# Nanobody changes against a four helix bundle protein

## The target and its site

The target is a four helix bundle protein from the Bacteroidota/Chlorobiota group, and the sequence used here may be one domain of it. The binder is a nanobody of 119 residues. Both chains are numbered sequentially as shown, so the numbers follow no antibody scheme. No structure or binding outcome in this document has been measured; all of them are model outputs.

Target sequence: MDFREARELFEELSRTRQQELLADLIESAVRYARIRANWYLADPEGRREMEELRTRAHNALIDNFNILARNMRKEGEDIGWWQRLGQNRQRIGDFACYIHCILGLKAG

Starting binder sequence: EVQLVESGGGLVQPGGSLRLSCAASGRTLSRLIIGWFRQAPGQEREFVALIFVRSGFTDYSDSAKGRFTISRDNAKNTVYLQMNSLKPEDTGVYFCAAVEISNLFTDYWGQGTQVTVSS

Structure prediction before any mutation:
Amino acid sequence: MDFREARELFEELSRTRQQELLADLIESAVRYARIRANWYLADPEGRREMEELRTRAHNALIDNFNILARNMRKEGEDIGWWQRLGQNRQRIGDFACYIHCILGLKAG
Amino acid sequence: EVQLVESGGGLVQPGGSLRLSCAASGRTLSRLIIGWFRQAPGQEREFVALIFVRSGFTDYSDSAKGRFTISRDNAKNTVYLQMNSLKPEDTGVYFCAAVEISNLFTDYWGQGTQVTVSS
Repeated sequence: MDFREARELFEELSRTRQQELLADLIESAVRYARIRANWYLADPEGRREMEELRTRAHNALIDNFNILARNMRKEGEDIGWWQRLGQNRQRIGDFACYIHCILGLKAG
Repeated sequence: EVQLVESGGGLVQPGGSLRLSCAASGRTLSRLIIGWFRQAPGQEREFVALIFVRSGFTDYSDSAKGRFTISRDNAKNTVYLQMNSLKPEDTGVYFCAAVEISNLFTDYWGQGTQVTVSS
């Protein structure tokens, strides 16, 4: 997922009435993106030590996407974005990196 | 509309402590992500810490971890940055900033408060 696709996904999600669930999702995205960044900087031993933490954070992010989609559908909101995303772990992770990046761009 | 006012900056010796305050006012304060950023002369502004006001979830830069703590007081609509074990490289202007979760591209900034760490 490139940053244009991630931006479009976020803009679509930002319009949901499920703002508390969106907050949970954004929080889990930041948490996962930080762990993934630390994992990339670690040596092989550090990566092995962080593997369970990274997997749990990734799964928690996916769970929050699922929870948001189910509640949006229950309340009659469009969930075409979820069908297009397809629960793809890599694309979901790339979205989290986008969220983390735009929060970090506040620095420049 | 959100307004932010920082306070608590000053001069401190290496190893000392300071607590910065960021008073927030406006609408939808519970849906803000509030952060601290700092800028030394001639350098880019850098991320220090953030807090999700709704949940209390926090994140820190590598340079802040273990020394700085961001926290909130929802009754006072105030976010704090407790800075311990201060070093000369922590010197700079500290800015409070906020963004709404539903619109991560609209941000609000305080005026900044000077922190100087020197012998």

The site combines helix surface with a stretch near the chain's end. On the helices, target residues L22, A23, I26 and V30 offer a greasy strip, edged by the acids E20, D24 and E27 and the base R34. Near the end, I99 and I102 lead into a loop running from L103 to G108.

In the starting model, the binder's CDR2 covers the helices: F52 and F57 rest against E27 and V30, R54 forms salt bridges with E20 and D24, S55 hydrogen-bonds to E27, and D59 pairs with R34. CDR3 reaches across to the end of the chain, with I101 against L22, A23 and I26, and L104 against F10, I99 and I102.

## Trial 1: R31I, D59W, F105Y, D107E

Four changes go in together, and the set is predicted to bind more tightly than the start. It becomes the incumbent. In CDR1, R31 sits against target Q19, while I31 touches it only lightly. In CDR2, D59 gives up its salt bridge with R34, and W59 lies against V30, R34 and A107. In CDR3, F105 loses its contacts with R7 and F10 as Y105 keeps a light touch on I102, and D107's salt bridge with K106 gives way to E107's hydrogen bond to the backbone of L105. Tryptophan's broad aromatic surface may help at 59, but the trial cannot divide the credit.

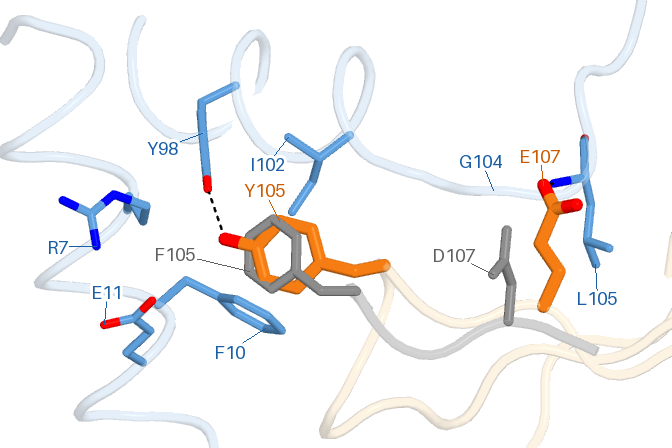
F105Y and D107E in close-up, old side chains gray, new ones orange and target residues blue, including F10, I102, G104 and L105. Here and below, any dashes link polar atoms that lie close in one sampled model; the discussion ignores those that don't recur across predictions.

## Trial 2: I33P, R54H, S55G, L104I

This set of four is predicted to diminish binding severely, so the incumbent stays. Before the changes, I33 in CDR1 lightly touches I26, L103 and L105. In CDR2, R54 holds E20 and D24 through salt bridges, and S55 hydrogen-bonds to E27. In CDR3, L104 nestles among F10, I26, I99, I102 and L103. With the changes, the model finds no placement it trusts, so no new contacts can be read. Glycine at 55 has no side chain to bond with E27, which may contribute, but the four effects cannot be separated.

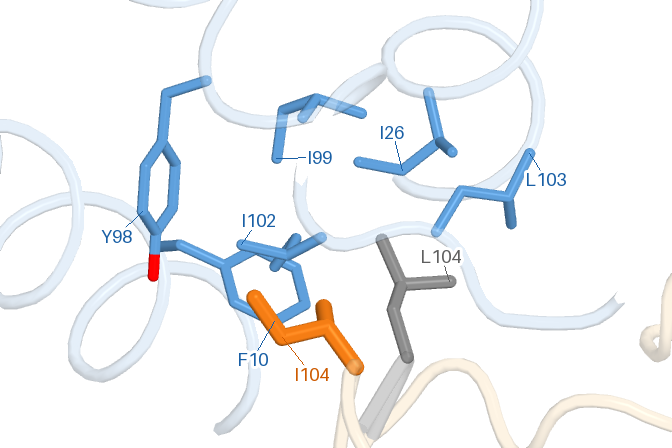
L104I, with the variant laid onto the earlier design's pose, near target residues F10, I26, I99, I102 and L103.

## Trial 3: G35M, R54Y, I101E, Y105L

Against the incumbent, this combination underperforms in silico by a wide margin and is dropped. G35 in CDR1 and Y105 in CDR3 make only light contacts, with L105 and I102 of the target. The other two positions carry more: R54 grips E20 and D24, and I101 in CDR3 fills the greasy patch of L22, A23 and I26. The variant has no reliable modelled placement. I101E would bring a charge to that greasy patch, a likely penalty, though the blame remains shared.

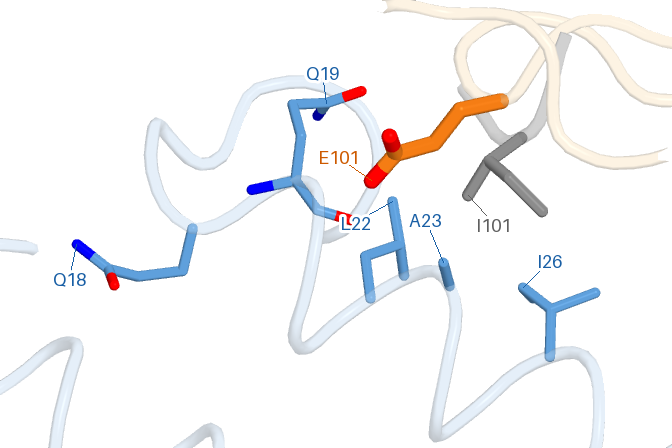
I101E, with the variant laid onto the earlier design's pose, near target residues L22, A23 and I26.

## Trial 4: F52Y, F57P

With these two CDR2 changes, the design is predicted to bind far more weakly, and the incumbent holds. F52 rests against I26, E27 and V30, and F57 against E27 and R31. Neither replacement can be placed with confidence. Proline lacks the aromatic ring that F57 lays on the helix, which may matter, but F52Y was changed at the same time.

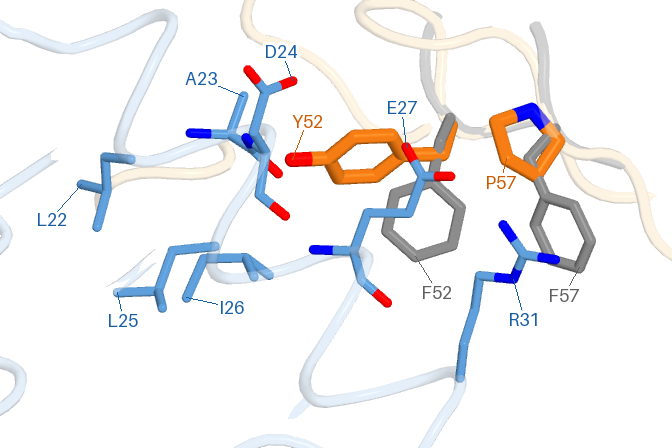
F52Y and F57P, with the variant laid onto the earlier design's pose, near target residues I26, E27 and R31.

## Trial 5: S102H

The modelled interface deteriorates sharply with this single CDR3 change, which is not kept. S102 sits snugly against target S14. H102 spreads light touches over F10, S14, Q19 and L22, while R54 loses contact with D24, W59 with A107 and V99 with G104. Histidine is much larger than serine, and this spot may have little room for it.

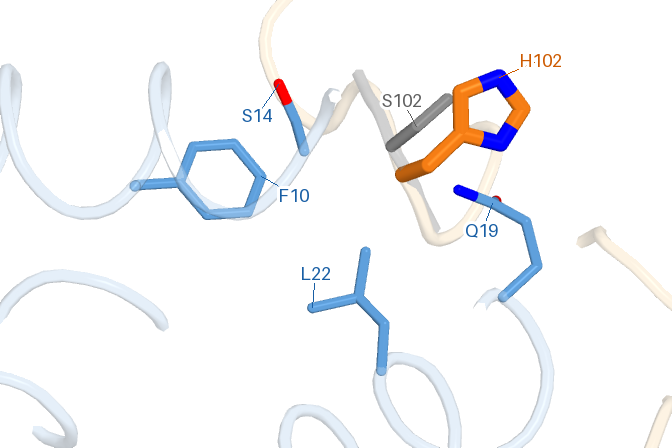
S102H beside target residues F10, S14, Q19 and L22.

## Trial 6: S102A, Y105V

Two CDR3 changes arrive together, and the pair outperforms the incumbent in silico, replacing it. A102 keeps the contact with S14 that S102 made. V105 settles firmly against I102, where Y105 had only a light touch. A greasy valine plausibly suits a greasy isoleucine, but the gain belongs to the pair.

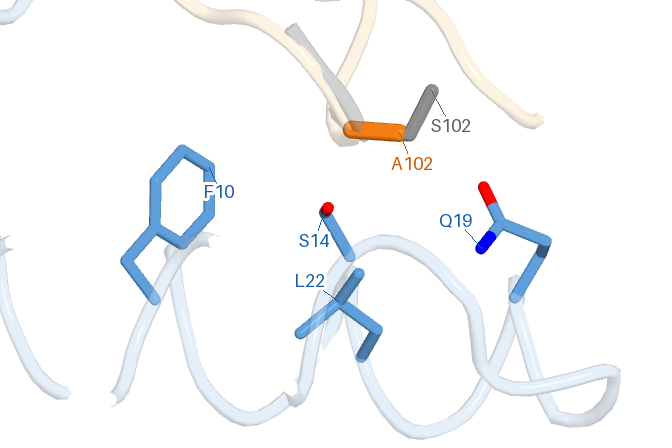
S102A beside target residues F10, S14, Q19 and L22.

## Trial 7: I34M, W59D, A102S, E107M

Made on the new incumbent, this foursome is predicted to bind far more weakly and is set aside. I34 in CDR1 had only brushed L105, and M34 has no steady contact. W59 gives up V30 and A107, leaving D59 a salt bridge with R34. S102 no longer holds S14, and M107 touches L103 and L105 only lightly. The pose shifts, and R54 loses its salt bridge with E20. Methionine cannot replace the hydrogen bond E107 made to the backbone of L105, one possible cause among several.

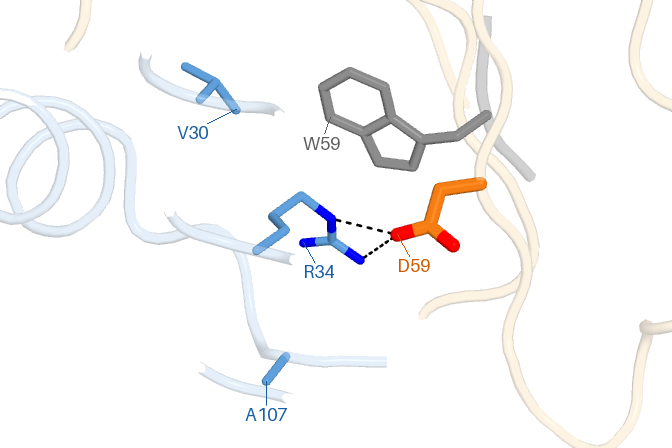
W59D beside target residues V30, R34 and A107.

## Trial 8: V99Y, I101Y

This pair of CDR3 changes is predicted to diminish binding greatly, leaving the incumbent in place. V99 lies against G104 and L105, but Y99 finds no steady contact. Y101 keeps A23 and I26, loses L22, and adds a contact and a hydrogen bond with E27. The pose shifts, and F37 lets go of L105. The new hydrogen bond evidently does not compensate in the model, perhaps because tyrosine is bulkier and more polar than either residue it replaces.

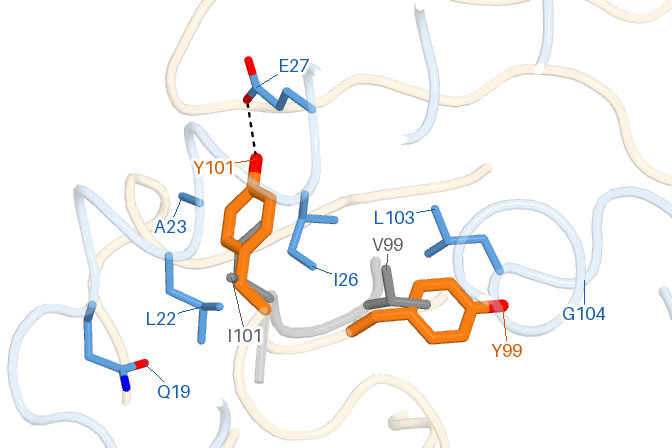
V99Y and I101Y near target residues L22, A23, I26, E27, L103 and G104.

## Trial 9: S55G

Changed alone, this CDR2 position has a large effect: the variant is predicted to bind much more weakly and is rejected. S55 hydrogen-bonds to E27, G55 has no steady contact, and the binder takes up a different pose. Glycine has no side chain with which to make that bond, the likeliest reason.

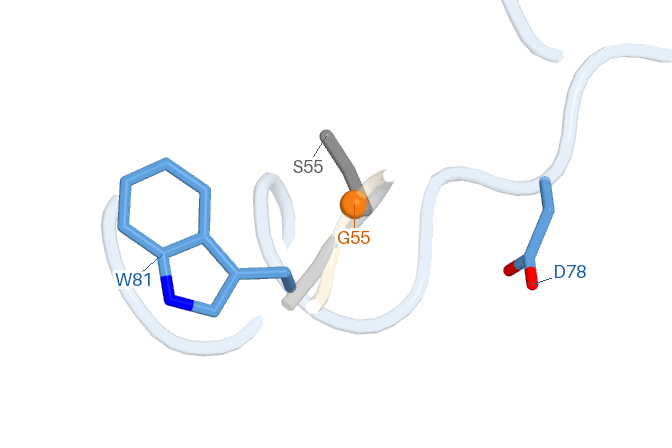
S55G, with the old binder laid onto the new pose, near target residues D78 and W81.

## Trial 10: A102L

In silico, this CDR3 change underperforms the incumbent heavily and goes no further. A102 sits against S14, while L102 has no placement the model trusts. As with histidine here, the larger side chain may simply not fit.

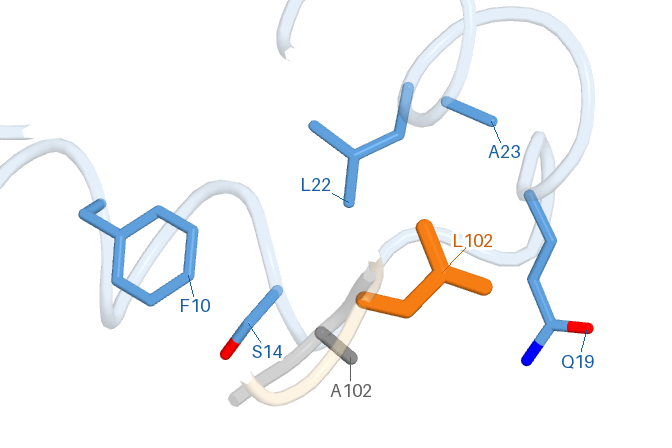
A102L, near target residues F10, S14, Q19, L22 and A23.

## Trial 11: E107N

The modelled interface deteriorates badly with this change near the end of CDR3, and the incumbent remains. E107 touches G104 and L105 and hydrogen-bonds to the backbone of L105. N107 has no steady contact, the pose shifts, and F37, R54 and V99 lose contacts with L105, A23 and G104 respectively. Loss of the bond to L105 is a plausible cause.

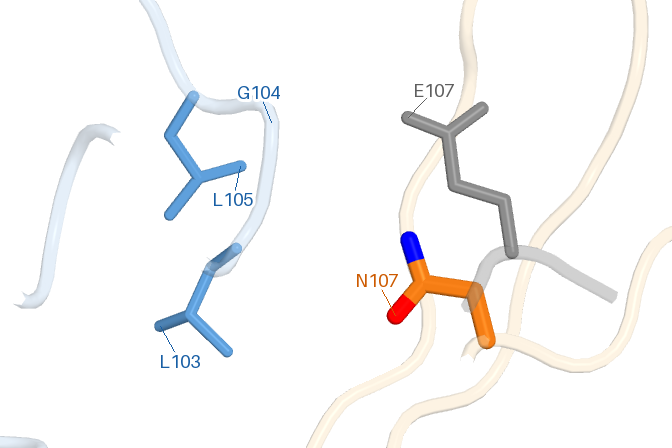
E107N beside target residues L103, G104 and L105.

## Trial 12: V53G

This CDR2 change is predicted to boost binding, and the variant becomes the incumbent. The contacts do not explain why. Neither V53 nor G53 steadily touches the target. Elsewhere I31 gains contact with Q19, but R54 loses a hydrogen bond to the backbone of E20, F57 loses E27 and W59 loses A107.

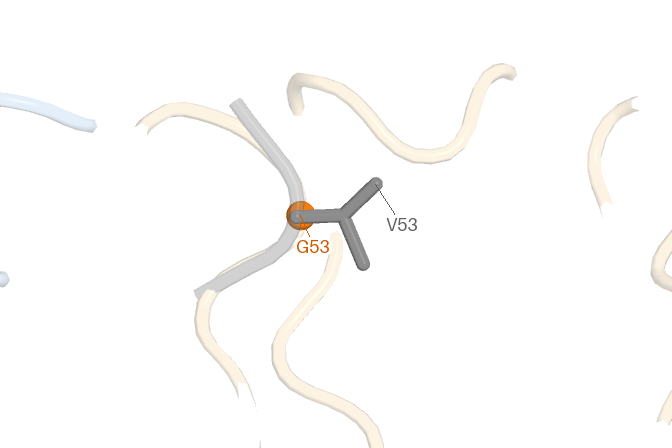
V53G, with no target residue close enough to be drawn.

## Trial 13: G35R

Placing arginine at this CDR1 position is predicted to weaken binding, plainly though not drastically, so the change is not kept. G35 touches L105 lightly, and R35 hydrogen-bonds to the backbone of L103. I33, R54 and F57 gain contacts, but F37 and L50 both lose L105, and F52 loses V30. A large, charged side chain may disturb the greasy contacts around L105.

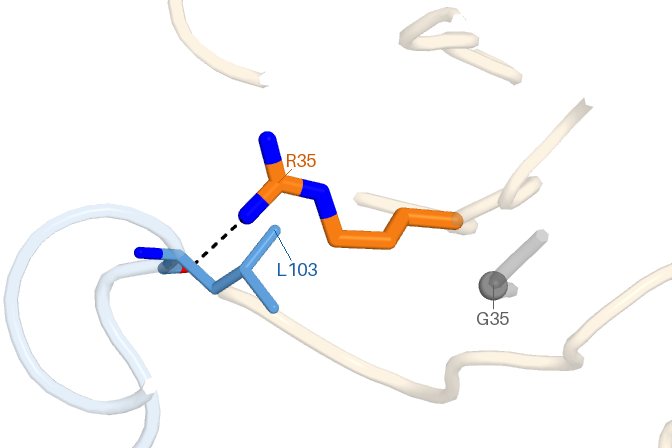
G35R beside target residue L103.

## Trial 14: F52V

Tested by itself, this CDR2 change is predicted to cut binding heavily, and it is discarded. F52 lies against E27 and V30, but V52 has no trustworthy placement. Valine is smaller and has no aromatic ring, so it probably covers less of the helix.

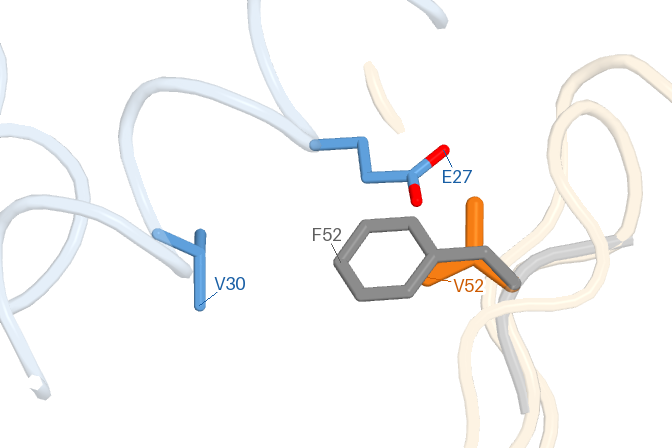
F52V, with the variant laid onto the earlier design's pose, near target residues E27 and V30.

## Trial 15: W59D

Here the CDR2 tryptophan alone is replaced, and the result is predicted to bind far more weakly than the incumbent, which stays. W59 covers V30 and R34; D59 forms a salt bridge with R34 only. V105 also loses I102, and E107 its hydrogen bond to L105. One charge pair seems a poor exchange for tryptophan's broad surface.

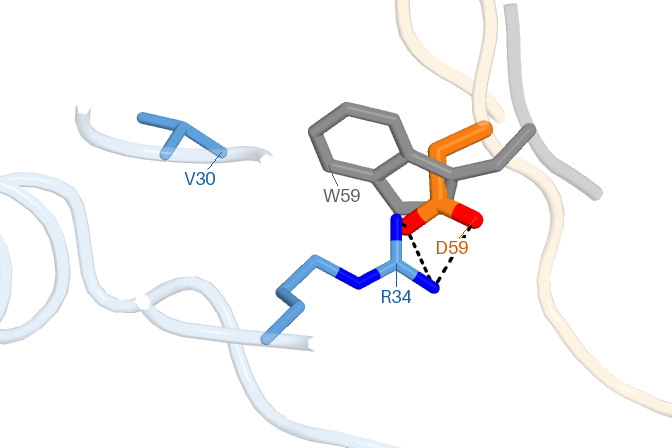
W59D beside target residues V30 and R34.

## Trial 16: R54I

This single CDR2 change is predicted to diminish binding severely and is not carried forward. R54 lies against E20, A23 and D24, with salt bridges to both acids. I54 cannot be placed confidently. Isoleucine has no charge to offer E20 and D24, which probably explains much of the loss.

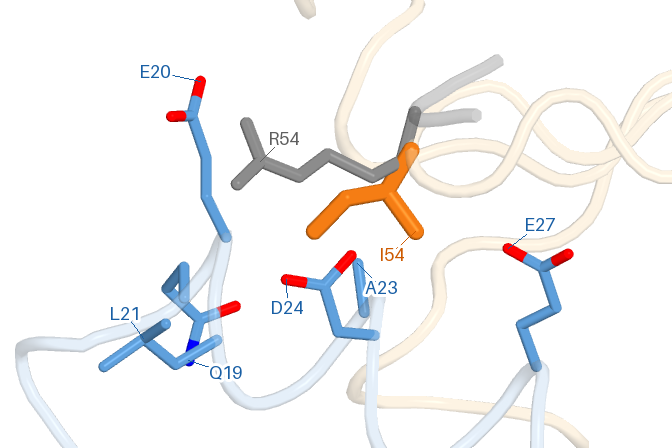
R54I, with the variant laid onto the earlier design's pose, near target residues E20, A23 and D24.

## Trial 17: L50N, S55D, F57P, I101P

Together these four changes underperform the incumbent by a large margin in silico, and none is kept. In CDR2, L50 rests on L105, S55 hydrogen-bonds to E27 and F57 sits against R31. In CDR3, I101 covers L22, A23 and I26. The variant has no dependable placement. S55D would set a negative charge near the negative E27, one possible problem among four.

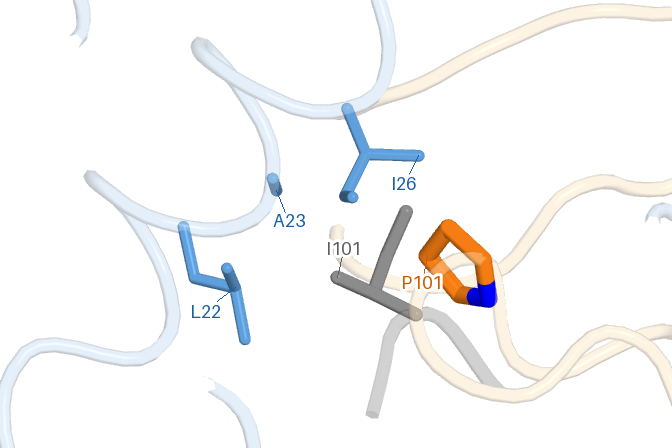
I101P, with the variant laid onto the earlier design's pose, near target residues L22, A23 and I26.

## The final design

The best design is the incumbent from trial 12, which carries R31I, V53G, D59W, S102A, F105V and D107E. It is predicted to bind far more tightly than the start, and its modelled interface is confident.

Final binder sequence: EVQLVESGGGLVQPGGSLRLSCAASGRTLSILIIGWFRQAPGQEREFVALIFGRSGFTWYSDSAKGRFTISRDNAKNTVYLQMNSLKPEDTGVYFCAAVEIANLVTEYWGQGTQVTVSS

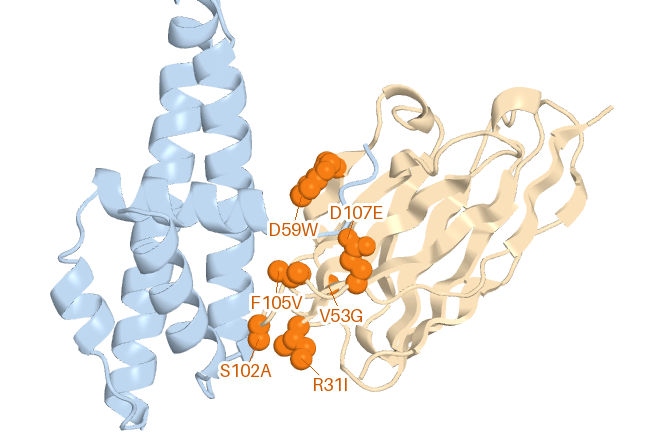
The whole final complex, target pale blue and binder pale orange, with side chains that differ from the start shown as orange spheres.

## What this target wants from a binder

The predictions favor a CDR2 that meets the helices with both charge and aromatic surface. Arginine at 54 answers the acids E20 and D24, serine at 55 hydrogen-bonds to E27, phenylalanine at 52 covers E27 and V30, and tryptophan at 59 covers V30 and R34. Single changes at each of these positions cost heavily in the model. F57 probably helps too, but proline there was tried only in company.

In CDR3, the predictions favor a small side chain at 102, facing S14, since histidine and leucine each fail there alone. They also favor glutamate at 107, which hydrogen-bonds to the backbone of L105. Isoleucine at 101 suits the greasy patch of L22, A23 and I26, and leucine at 104 the one formed by F10, I26, I99, I102 and L103. Those two lessons are less certain, because every change there came with others. So did valine at 105, which rests on I102.

Glycine is favored at 35, where arginine does worse, and at 53, for reasons the contacts do not show. What to avoid, on this evidence, is trading the acid-facing arginine for an uncharged residue, giving up W59 for a lone salt bridge, or crowding position 102. A new hydrogen bond is no guarantee either: both Y101 and R35 gain one in designs that are predicted to bind more weakly.